# Fitting an antibody to a DUF3562 protein

The antibody Fv in this tutorial covers a mostly helical surface on a DUF3562 domain-containing protein from a Rhodocyclaceae bacterium. The patch mixes charged, polar and hydrophobic side chains and extends into neighbouring loops.

Target: MTPDIKTLLAHCDALARKHCGMPIDETRLLTNVAYRENVFTVLERSRHHDLLAAVAGLRRRLAHGLGNR

Starting design: VH: QVQLVQSGGGVVQPRRSLRLSCAASGFTFSDYYMHWVRQAPGKGLEWVAVITGDGGRKYYADSVKGRFTVSRDNSKNTLYLQMNSLRAEDTSVYYCARERLLSPSEGQINVAFDTWGQGTLVTVSS VL: QPVLTQPPSASGSPGQRVTISCSGSSSNIGYTGVNWYQQLPGTAPKLLIYSNNKRPSGVPDRFSGSKSGTSASLAISGLQSEDEAVYYCAALDISNASSVVFGGGTKLTVL

Here is the predicted structure of the unmutated complex.
């Protein structure tokens, strides 16, 4: 089953809060390319593999899905 | 010993190009994000660029975007800054800097430069 | 352009305690850890404090850092003549293309 983008983002937000204390504005991440890139570059410094995987997954989905819309 | 040794500076005319080099030793170079930071004479520090450990992502200050390119050759343990279309306001000492690795126990993200090169002066003058 | 605000100068006599303030915003100091760099005359900066209050190996414990909200402070106790330098605060800023932002620097004079 392929989760929808909101499920992936909620998971990433939960991990960012858990590991880094850094909440994500989910609407702004989906609608603002500059905010999205800024958040991802910050979180990619993490040493937590689950957070890194969630960020990488979101990058793939948003580059593919948003580029088609 | 962890060390960053810089080369490639000099005096150049406006609109010309220059490439800076930063040779790393004493650590696993490919594990570390690397940065360029500059300091105009008598002024403070200004962040210029970052490149990820594998070279896959690069980010730039707005003041240099489109003119400067950061790159790395992990087989040679060397970081580069290609500076094109140079302007008088680019006159600075340029430092390469290594970004400290976060430990697994750290929560808050912290971007700190734990090792700096000695600096390379670039003077852009007619 | 510096996003973080520091006093341009500070001074103290040997043996005294001096503090240097750094004021930022929720997009930098309020979001990520604060670092402090020491730049001795004619040299490259050196990391003095990272992650708000941690010292790298080799930095004496008379250097300490703290953070409250969007402000940070560097304290130097037992001031020595070799502490005469410029001190910069820095943090990652999410609003500036996730770039590192610096304070303008504080020139510390040891009297």
């Amino acid at each position: 089953m392929t989760p929808d983008i909101k499920t992936l983002l909620a998971h990433c937000d939960a991990l960012a809060r858990k590991h880094c204390g850094m909440p994500i504005d989910e609407t702004r991440l989906l609608t603002n390319v500059a905010y999205r890139e800024n958040v991802f570059t910050v979180l990619e410094r993490s040493r937590h593999h689950d957070l890194l995987a969630a960020v990488a997954g979101l990058r793939r989905r948003l580059a593919h899905g948003l580029g088609n819309r | 010993q962890v060390q960053l040794v810089q080369s490639g500076g000099g005096v150049v005319q406006p609109r010309r190009s220059l490439r800076l080099s930063c040779a790393a030793s004493g650590f696993t170079f490919s594990d570390y994000y690397m940065h360029w930071v500059r300091q105009a004479p008598g002024k403070g520090l200004e962040w210029v660029a970052v490149i990820t450990g594998d070279g896959g992502r690069k980010y730039y200050a707005d003041s240099v975007k489109g003119r400067f390119t950061v790159s790395r050759d992990n087989s040679k343990n060397t970081l580069y800054l290609q500076m094109n279309s140079l302007r008088a306001e680019d006159t600075s000492v340029y430092y390469c800097a290594r970004e400290r690795l976060l430990s697994p126990s750290e929560g808050q993200i912290n971007v700190a430069f734990d090792t700096w090169g000695q600096g390379t002066l670039v003077t852009v003058s007619s | 352009q510096p996003v973080l605000t520091q006093p341009p100068s500070a001074s103290g006599s040997p043996g005294q305690r001096v503090t240097i303030s750094c004021s930022g915003s929720s997009s930098n100091i309020g979001y990520t850890g604060v670092n402090w760099y020491q730049q001795l005359p004619g040299t490259a900066p050196k990391l003095l404090i990272y992650s708000n209050n941690k010292r790298p190996s080799g930095v004496p414990d008379r250097f300490s850092g703290s953070k409250s909200g969007t402000s940070a402070s560097l304290a130097i106790s037992g001031l020595q003549s070799e502490d005469e330098a410029v001190y910069y605060c820095a943090a990652l800023d999410i609003s500036n293309a996730s770039s590192v932002v610096f304070g303008g620097g504080t020139k510390l004079t040891v009297l």

Binder residues are marked VH or VL, and unmarked residues belong to the target. Numbering is sequential along each chain and follows no antibody scheme. Structures and outcomes alike come from computing and comparing predicted interfaces, with nothing measured.

At the start, VH surrounds R45 and reaches E37 and E44, while VL covers M22, N38 and V42. Each variant is made from, and compared with, the best design so far, called the template.

## 1. VH E99D and VH L102F

In CDR-H3, VH E99 forms a salt bridge with R45. VH L102 lies against that arginine and hydrogen-bonds to R47 through its backbone. What happens with a shorter acid and a larger hydrophobe?

Result: The variant ranks far lower, and the model cannot place it reliably. Aspartate may fall short of R45, or phenylalanine may crowd it, but the two effects cannot be separated.

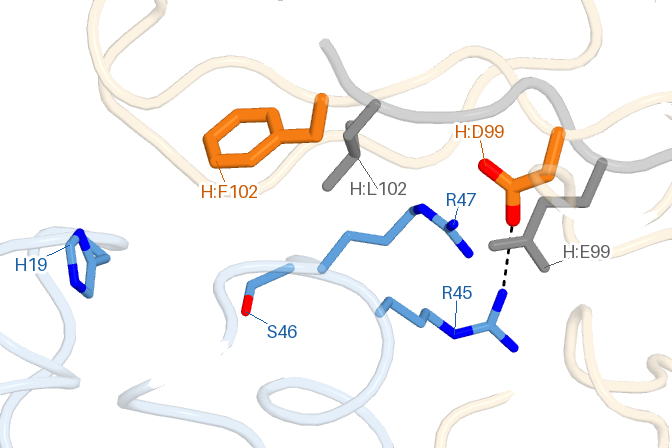
VH E99D and VH L102F near H19, R45, S46 and R47, with old side chains gray, new ones orange and target residues blue. Here and below, any dashes link polar atoms that lie close in one sampled model; the description keeps to bonds found in a majority of the models.

## 2. VL I94S and VL A97P

In CDR-L3, VL I94 rests against N38, V39 and V42, with a backbone hydrogen bond to N38. VL A97 only grazes N38. How do serine and proline compare?

Result: Predicted affinity is higher, and this becomes the template. VL S94 keeps only the backbone bond, while VL P97 meets E37 and N38. VL Y31 gains contacts with N38 and V42, VL S98 trades its N38 hydrogen bonds for one to R45, and VL L92 eases off V42. Proline may stiffen the loop favorably, though either edit could be responsible.

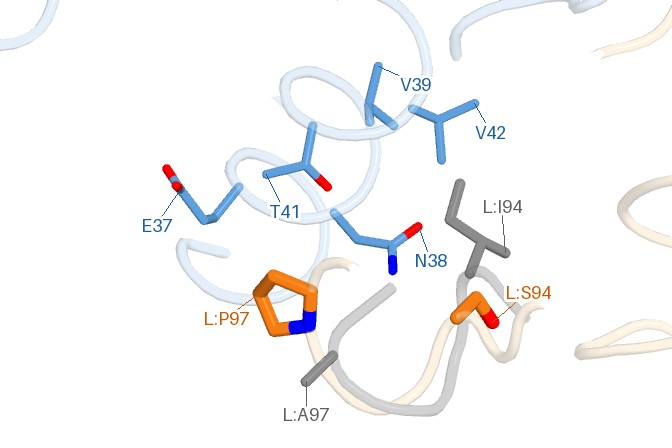
VL I94S and VL A97P beside E37, N38, V39 and V42.

## 3. VH L102D and VL Y31N

VH L102 leans on R45. VL Y31, in CDR-L1, covers M22 and V42 and hydrogen-bonds to N38. Can small polar residues take their places?

Result: By the model, binding is much less likely, and no dependable pose emerges. Both edits remove nonpolar surface, which may cost more than new polar contacts could repay.

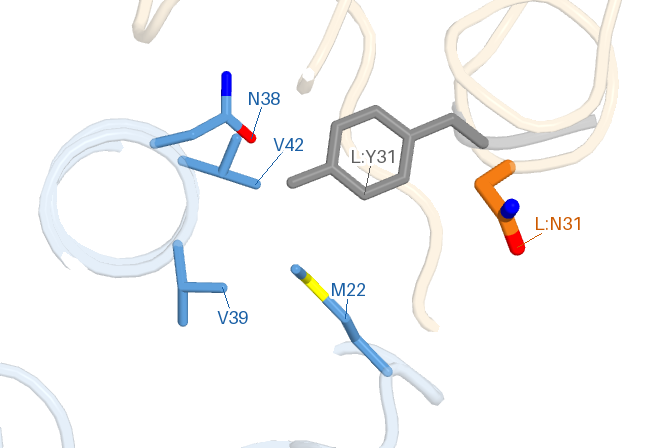
VL Y31N, overlaid on the earlier pose, near M22, N38, V39 and V42.

## 4. VH E99Y and VL P97N

VH E99 pairs with R45, and VL P97 sits against E37 and N38. What follows when the acid becomes aromatic and the proline becomes a more flexible residue?

Result: Computed binding goes down sharply, leaving the antibody's placement uncertain. Losing the charge pair, loosening CDR-L3, or both could explain it.

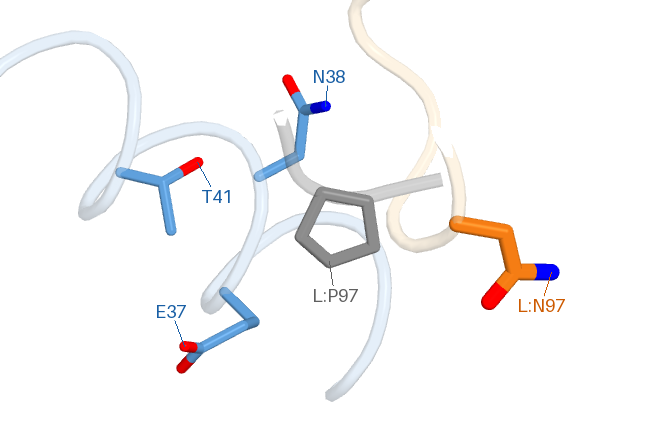
VL P97N, overlaid on the earlier pose, beside E37, N38 and T41.

## 5. VH Y33L and VH Y59F

VH Y33 in CDR-H1 flanks R45. VH Y59 in CDR-H2 touches E37 and T41 and hydrogen-bonds to E37. How does the complex respond if one loses its ring and the other its hydroxyl?

Result: The pair is predicted to destabilize the complex greatly, with no trustworthy pose. Phenylalanine cannot donate the bond to E37, and leucine offers R45 no aromatic face. Either loss may matter.

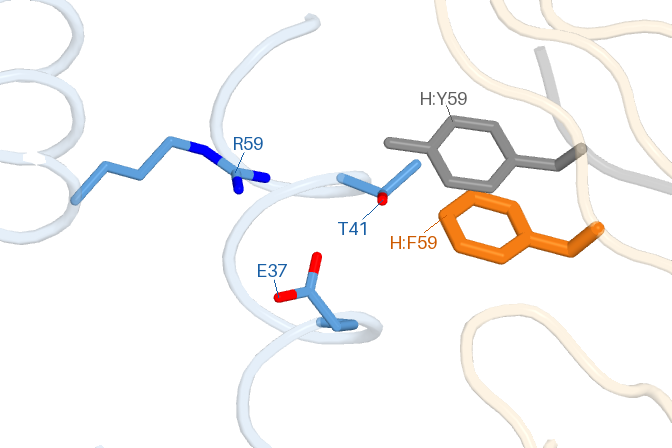
VH Y59F with the target's E37, T41 and R59.

## 6. VH P104L and VL S94Y

Both residues hydrogen-bond through their backbones, VH P104 in CDR-H3 to H48 and VL S94 to N38. What do larger side chains do here?

Result: Predicted affinity is far lower, and the binding geometry is unresolved. Leucine may relax a turn that proline holds, or tyrosine may be too bulky near N38.

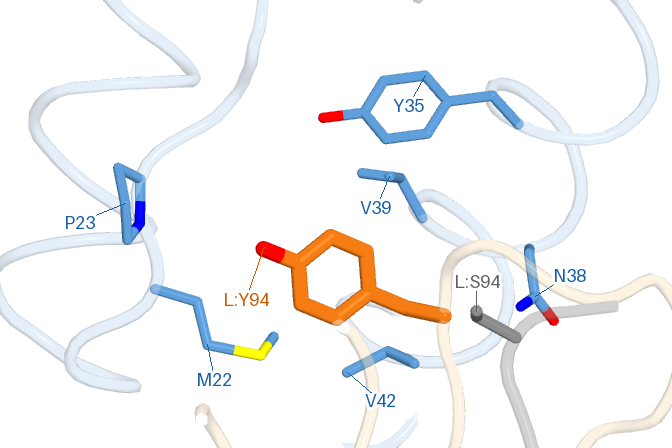
VL S94Y among M22, Y35, N38, V39 and V42.

## 7. VH L102H

In the template, the one steady partner of VH L102 is R45. How does histidine, a compact polar ring, fare in its place?

Result: Computed binding goes up, giving a new template. VH H102 contacts R45 and S46, and its backbone bonds to R47. VH P104 settles against R47 and H48, and VH R57 adds a salt bridge to E37, although VL S94 loses its bond to N38. Histidine may suit this polar edge and help seat the loop.

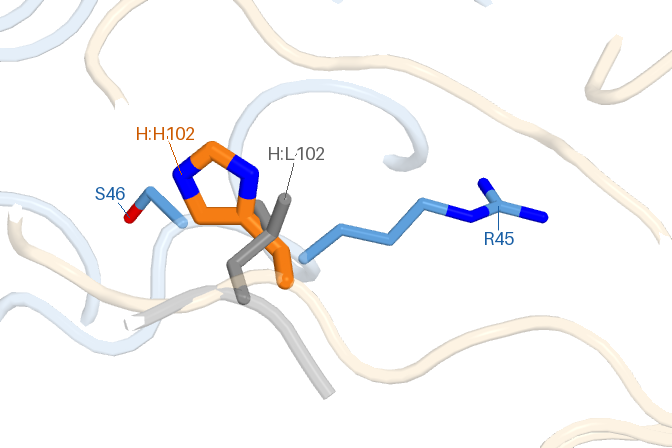
VH L102H next to R45 and S46.

## 8. VH N110S and VL N96T

VH N110 in CDR-H3 has no consistent target contact, while VL N96 in CDR-L3 bonds to N38 through its backbone. Does swapping both amides for hydroxyls matter?

Result: The variant ranks about level with the template, which stays. VH S110 still has no steady partner, and VL T96 preserves the backbone bond.

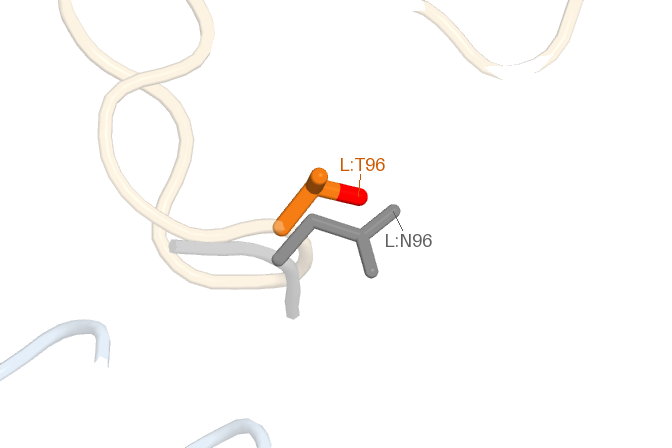
VL N96T, with no target residue close enough to draw.

## 9. VL N96T

VL N96, with its backbone bond to N38, now changes alone. What does threonine do by itself?

Result: Predicted affinity is essentially unchanged, and the edit is not kept. The bond persists, probably because it depends little on the side chain.

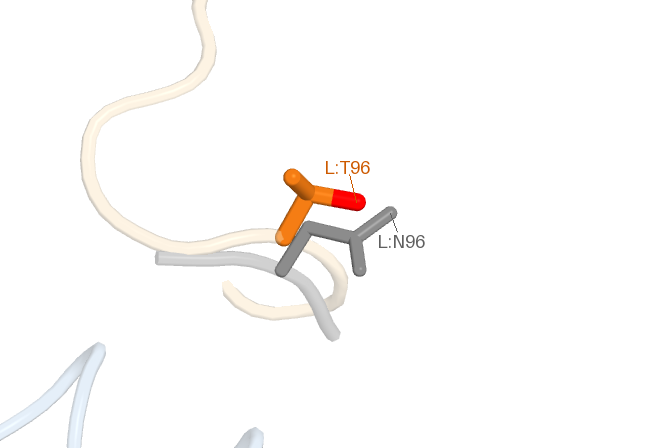
VL N96T as a single edit, with no target residue in drawing range.

## 10. VH I109L

VH I109 in CDR-H3 nestles among C20, V42, R45 and S46. Leucine is the same size but branches one carbon farther out. Are the two interchangeable?

Result: The variant is far less likely to bind, by the model, and has no reliable pose. This single edit suggests that the site, or the loop itself, depends on isoleucine's shape.

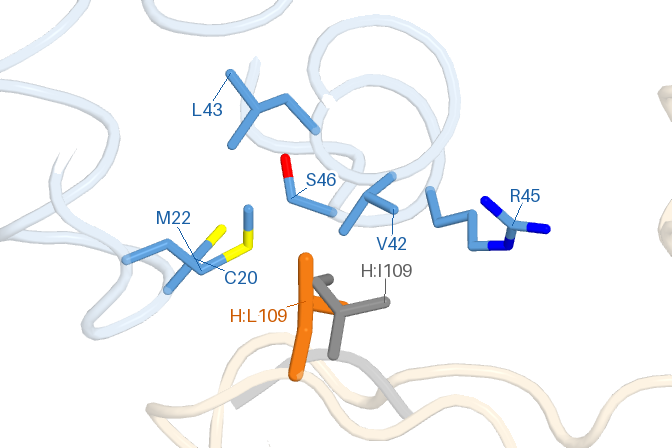
VH I109L among C20, M22, V42, R45 and S46.

## 11. VL L92V

VL L92 in CDR-L3 only brushes V42. What comes of shortening it to valine?

Result: Computed binding drops steeply, and the pose becomes uncertain. So faint a contact does not explain this. In the present template, leucine may help support the loops.

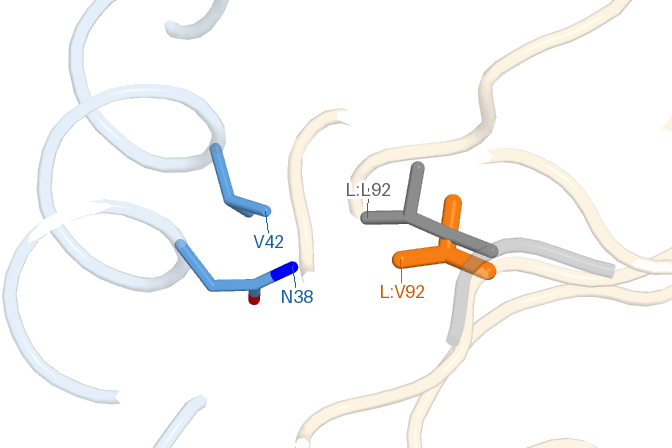
VL L92V, overlaid on the earlier pose, near N38 and V42.

## 12. VH N110S and VL L92V

VH N110 lacks a steady target partner, and VL L92 lies at the margin of V42. What happens when these previously tried edits are combined?

Result: Together they are predicted to stabilize the complex, and both enter the template. VH S110 makes no steady contact, and VL V92 only skims N38 and V42. Elsewhere, VH H102, VH Q108 and VH I109 gain hydrogen bonds to the backbones of H19, C20's neighbour G21, and C20, respectively. Some packing on R45, R47 and R59 is lost.

Neither edit helped in its earlier setting, so they appear to cooperate, perhaps by changing how CDR-H3 and CDR-L3 fit together.

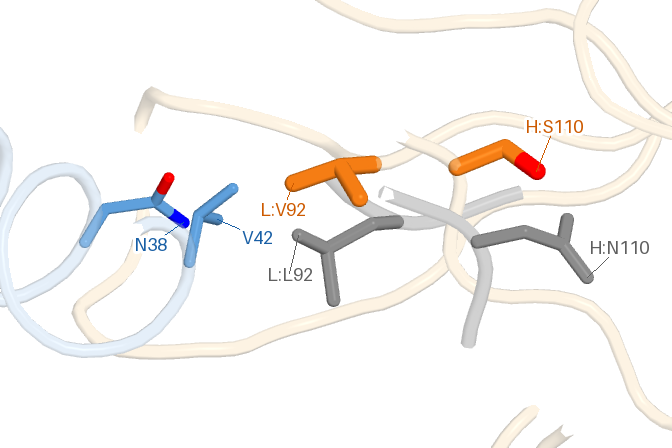
VL L92V and VH N110S, shown with N38 and V42.

## 13. VL Y31R

VL Y31 now lies across M22, N38 and V39, hydrogen-bonding to N38 and the V39 backbone. Can arginine, another long hydrogen-bond donor, do this job?

Result: Predicted affinity is much lower. VL R31 still bonds to N38 and reaches Y35, but tyrosine's other contacts vanish, as does a hydrogen bond from VL S94 to R28. This partly hydrophobic patch probably prefers a neutral ring to a flexible charge.

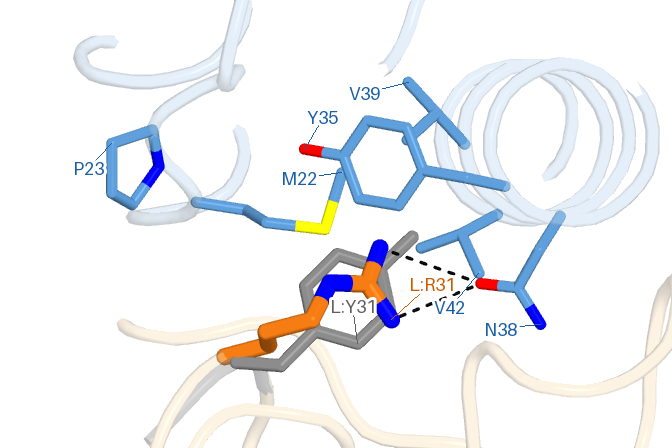
VL Y31R near M22, Y35, N38 and V39.

## 14. VH V50G

VH V50 in CDR-H2 makes only glancing contact with R45. What if its side chain is removed?

Result: The variant ranks lower. Glycine has no steady contact, and VH Y59 loses its packing and hydrogen bond with E37, though VH Q108 gains packing against G21. Valine may prop the tyrosine in position.

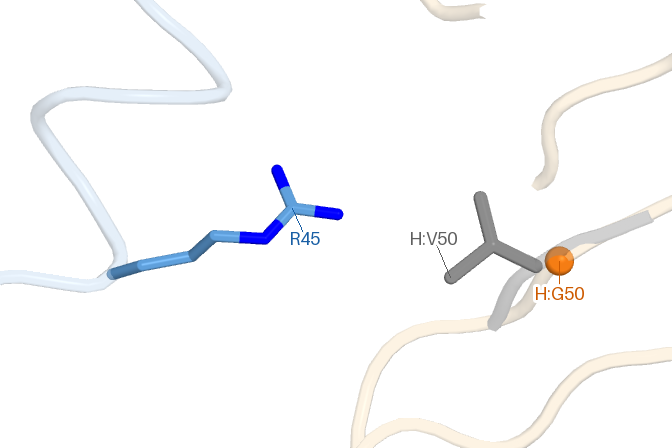
VH V50G beside R45.

## 15. VH Y59Q and VH Q108R

VH Y59 engages E37 and T41, while VH Q108 in CDR-H3 bonds to the G21 backbone. How do glutamine and arginine serve in these roles?

Result: Computed binding falls a long way. VH R108 keeps its bond and adds packing against G21 and M22, but VH Q59 scarcely reaches E37 or T41, and VL S94 releases R28. The contacts point toward the missing tyrosine, although that edit is not isolated.

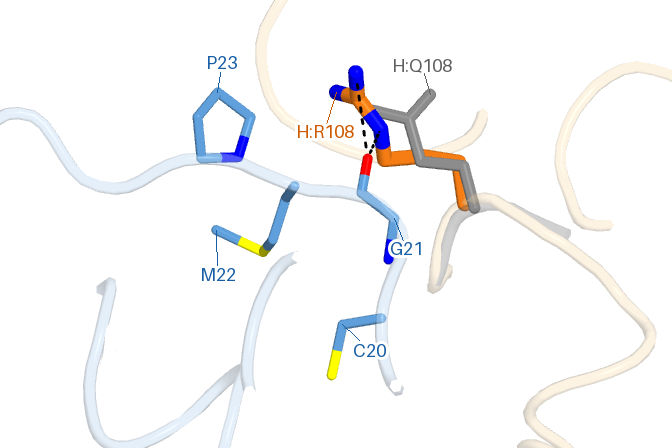
VH Q108R alongside C20, G21, M22 and P23.

## 16. VH Y59K and VL P97K

VH Y59 bonds to E37 and touches T41, and VL P97 rests on A34 and E37. What do two lysines do near this acid?

Result: They are predicted to destabilize the complex severely. Neither pairs with E37: VH K59 merely grazes N38, and VL K97 has no steady partner. The bonds from VL S94 to R28 and VL N96 to N38 also go. Opposite charge apparently cannot replace the fit of the rings.

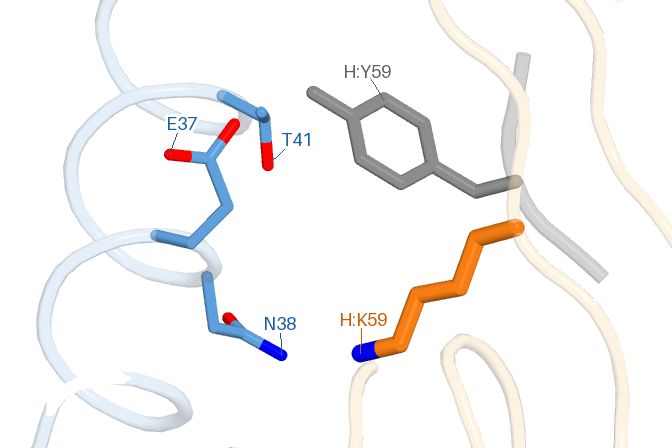
VH Y59K near E37, N38 and T41.

## 17. VH P104G and VL V92L

VH P104 sits against H19 and H48, and VL V92 lightly touches N38 and V42. What follows from a glycine in CDR-H3 and the return of leucine in CDR-L3?

Result: This variant ranks far below the template. VL L92 presses on V42, but VH G104 loses proline's contacts and VH H102 no longer bonds to H19. A looser CDR-H3 could be responsible, as could breaking the apparent partnership of VL V92 and VH S110.

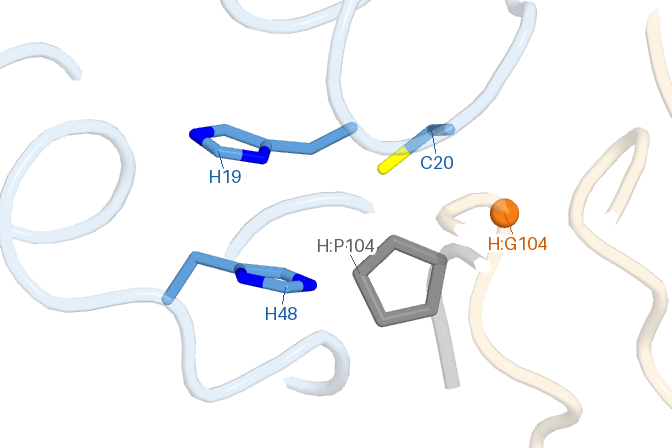
VH P104G with H19, C20 and H48.

## The overall best design

Variant 12 ranks highest, far above the start, and its interface is predicted with confidence. It carries VH L102H, VH N110S, VL L92V, VL I94S and VL A97P.

Final design: VH: QVQLVQSGGGVVQPRRSLRLSCAASGFTFSDYYMHWVRQAPGKGLEWVAVITGDGGRKYYADSVKGRFTVSRDNSKNTLYLQMNSLRAEDTSVYYCARERLHSPSEGQISVAFDTWGQGTLVTVSS VL: QPVLTQPPSASGSPGQRVTISCSGSSSNIGYTGVNWYQQLPGTAPKLLIYSNNKRPSGVPDRFSGSKSGTSASLAISGLQSEDEAVYYCAAVDSSNPSSVVFGGGTKLTVL

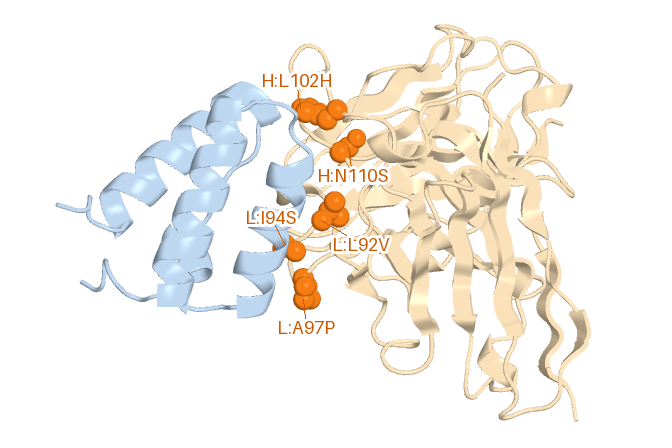
The final complex, with the target pale blue, the binder pale orange and side chains that differ from the start as orange spheres.

## What this target wants from a binder

Around R45, the predictions favor an acid at VH E99, an aromatic ring at VH Y33 and nonpolar packing from VH V111. At E37 they favor the ring and hydroxyl of VH Y59, with the positive VH R57 bridging to E37 and E44. These preferences rest mainly on contacts and paired edits. Single edits give firmer support for isoleucine at VH I109, against C20 and V42, and tyrosine at VL Y31, across M22, N38 and V39.

In the loops, the predictions favor a polar ring at VH H102, prolines at VH P104 and VL P97, and a small polar residue at VL S94. They also favor keeping VL V92 together with VH S110, a pairing that comes with hydrogen bonds to the target backbone from H19 to G21.

The modelled results argue against replacing the interface tyrosines, adding charge at the expense of fit, or stripping a likely support such as VH V50. Even a conservative edit can sharply lower predicted affinity, and its effect can reverse when another residue changes with it.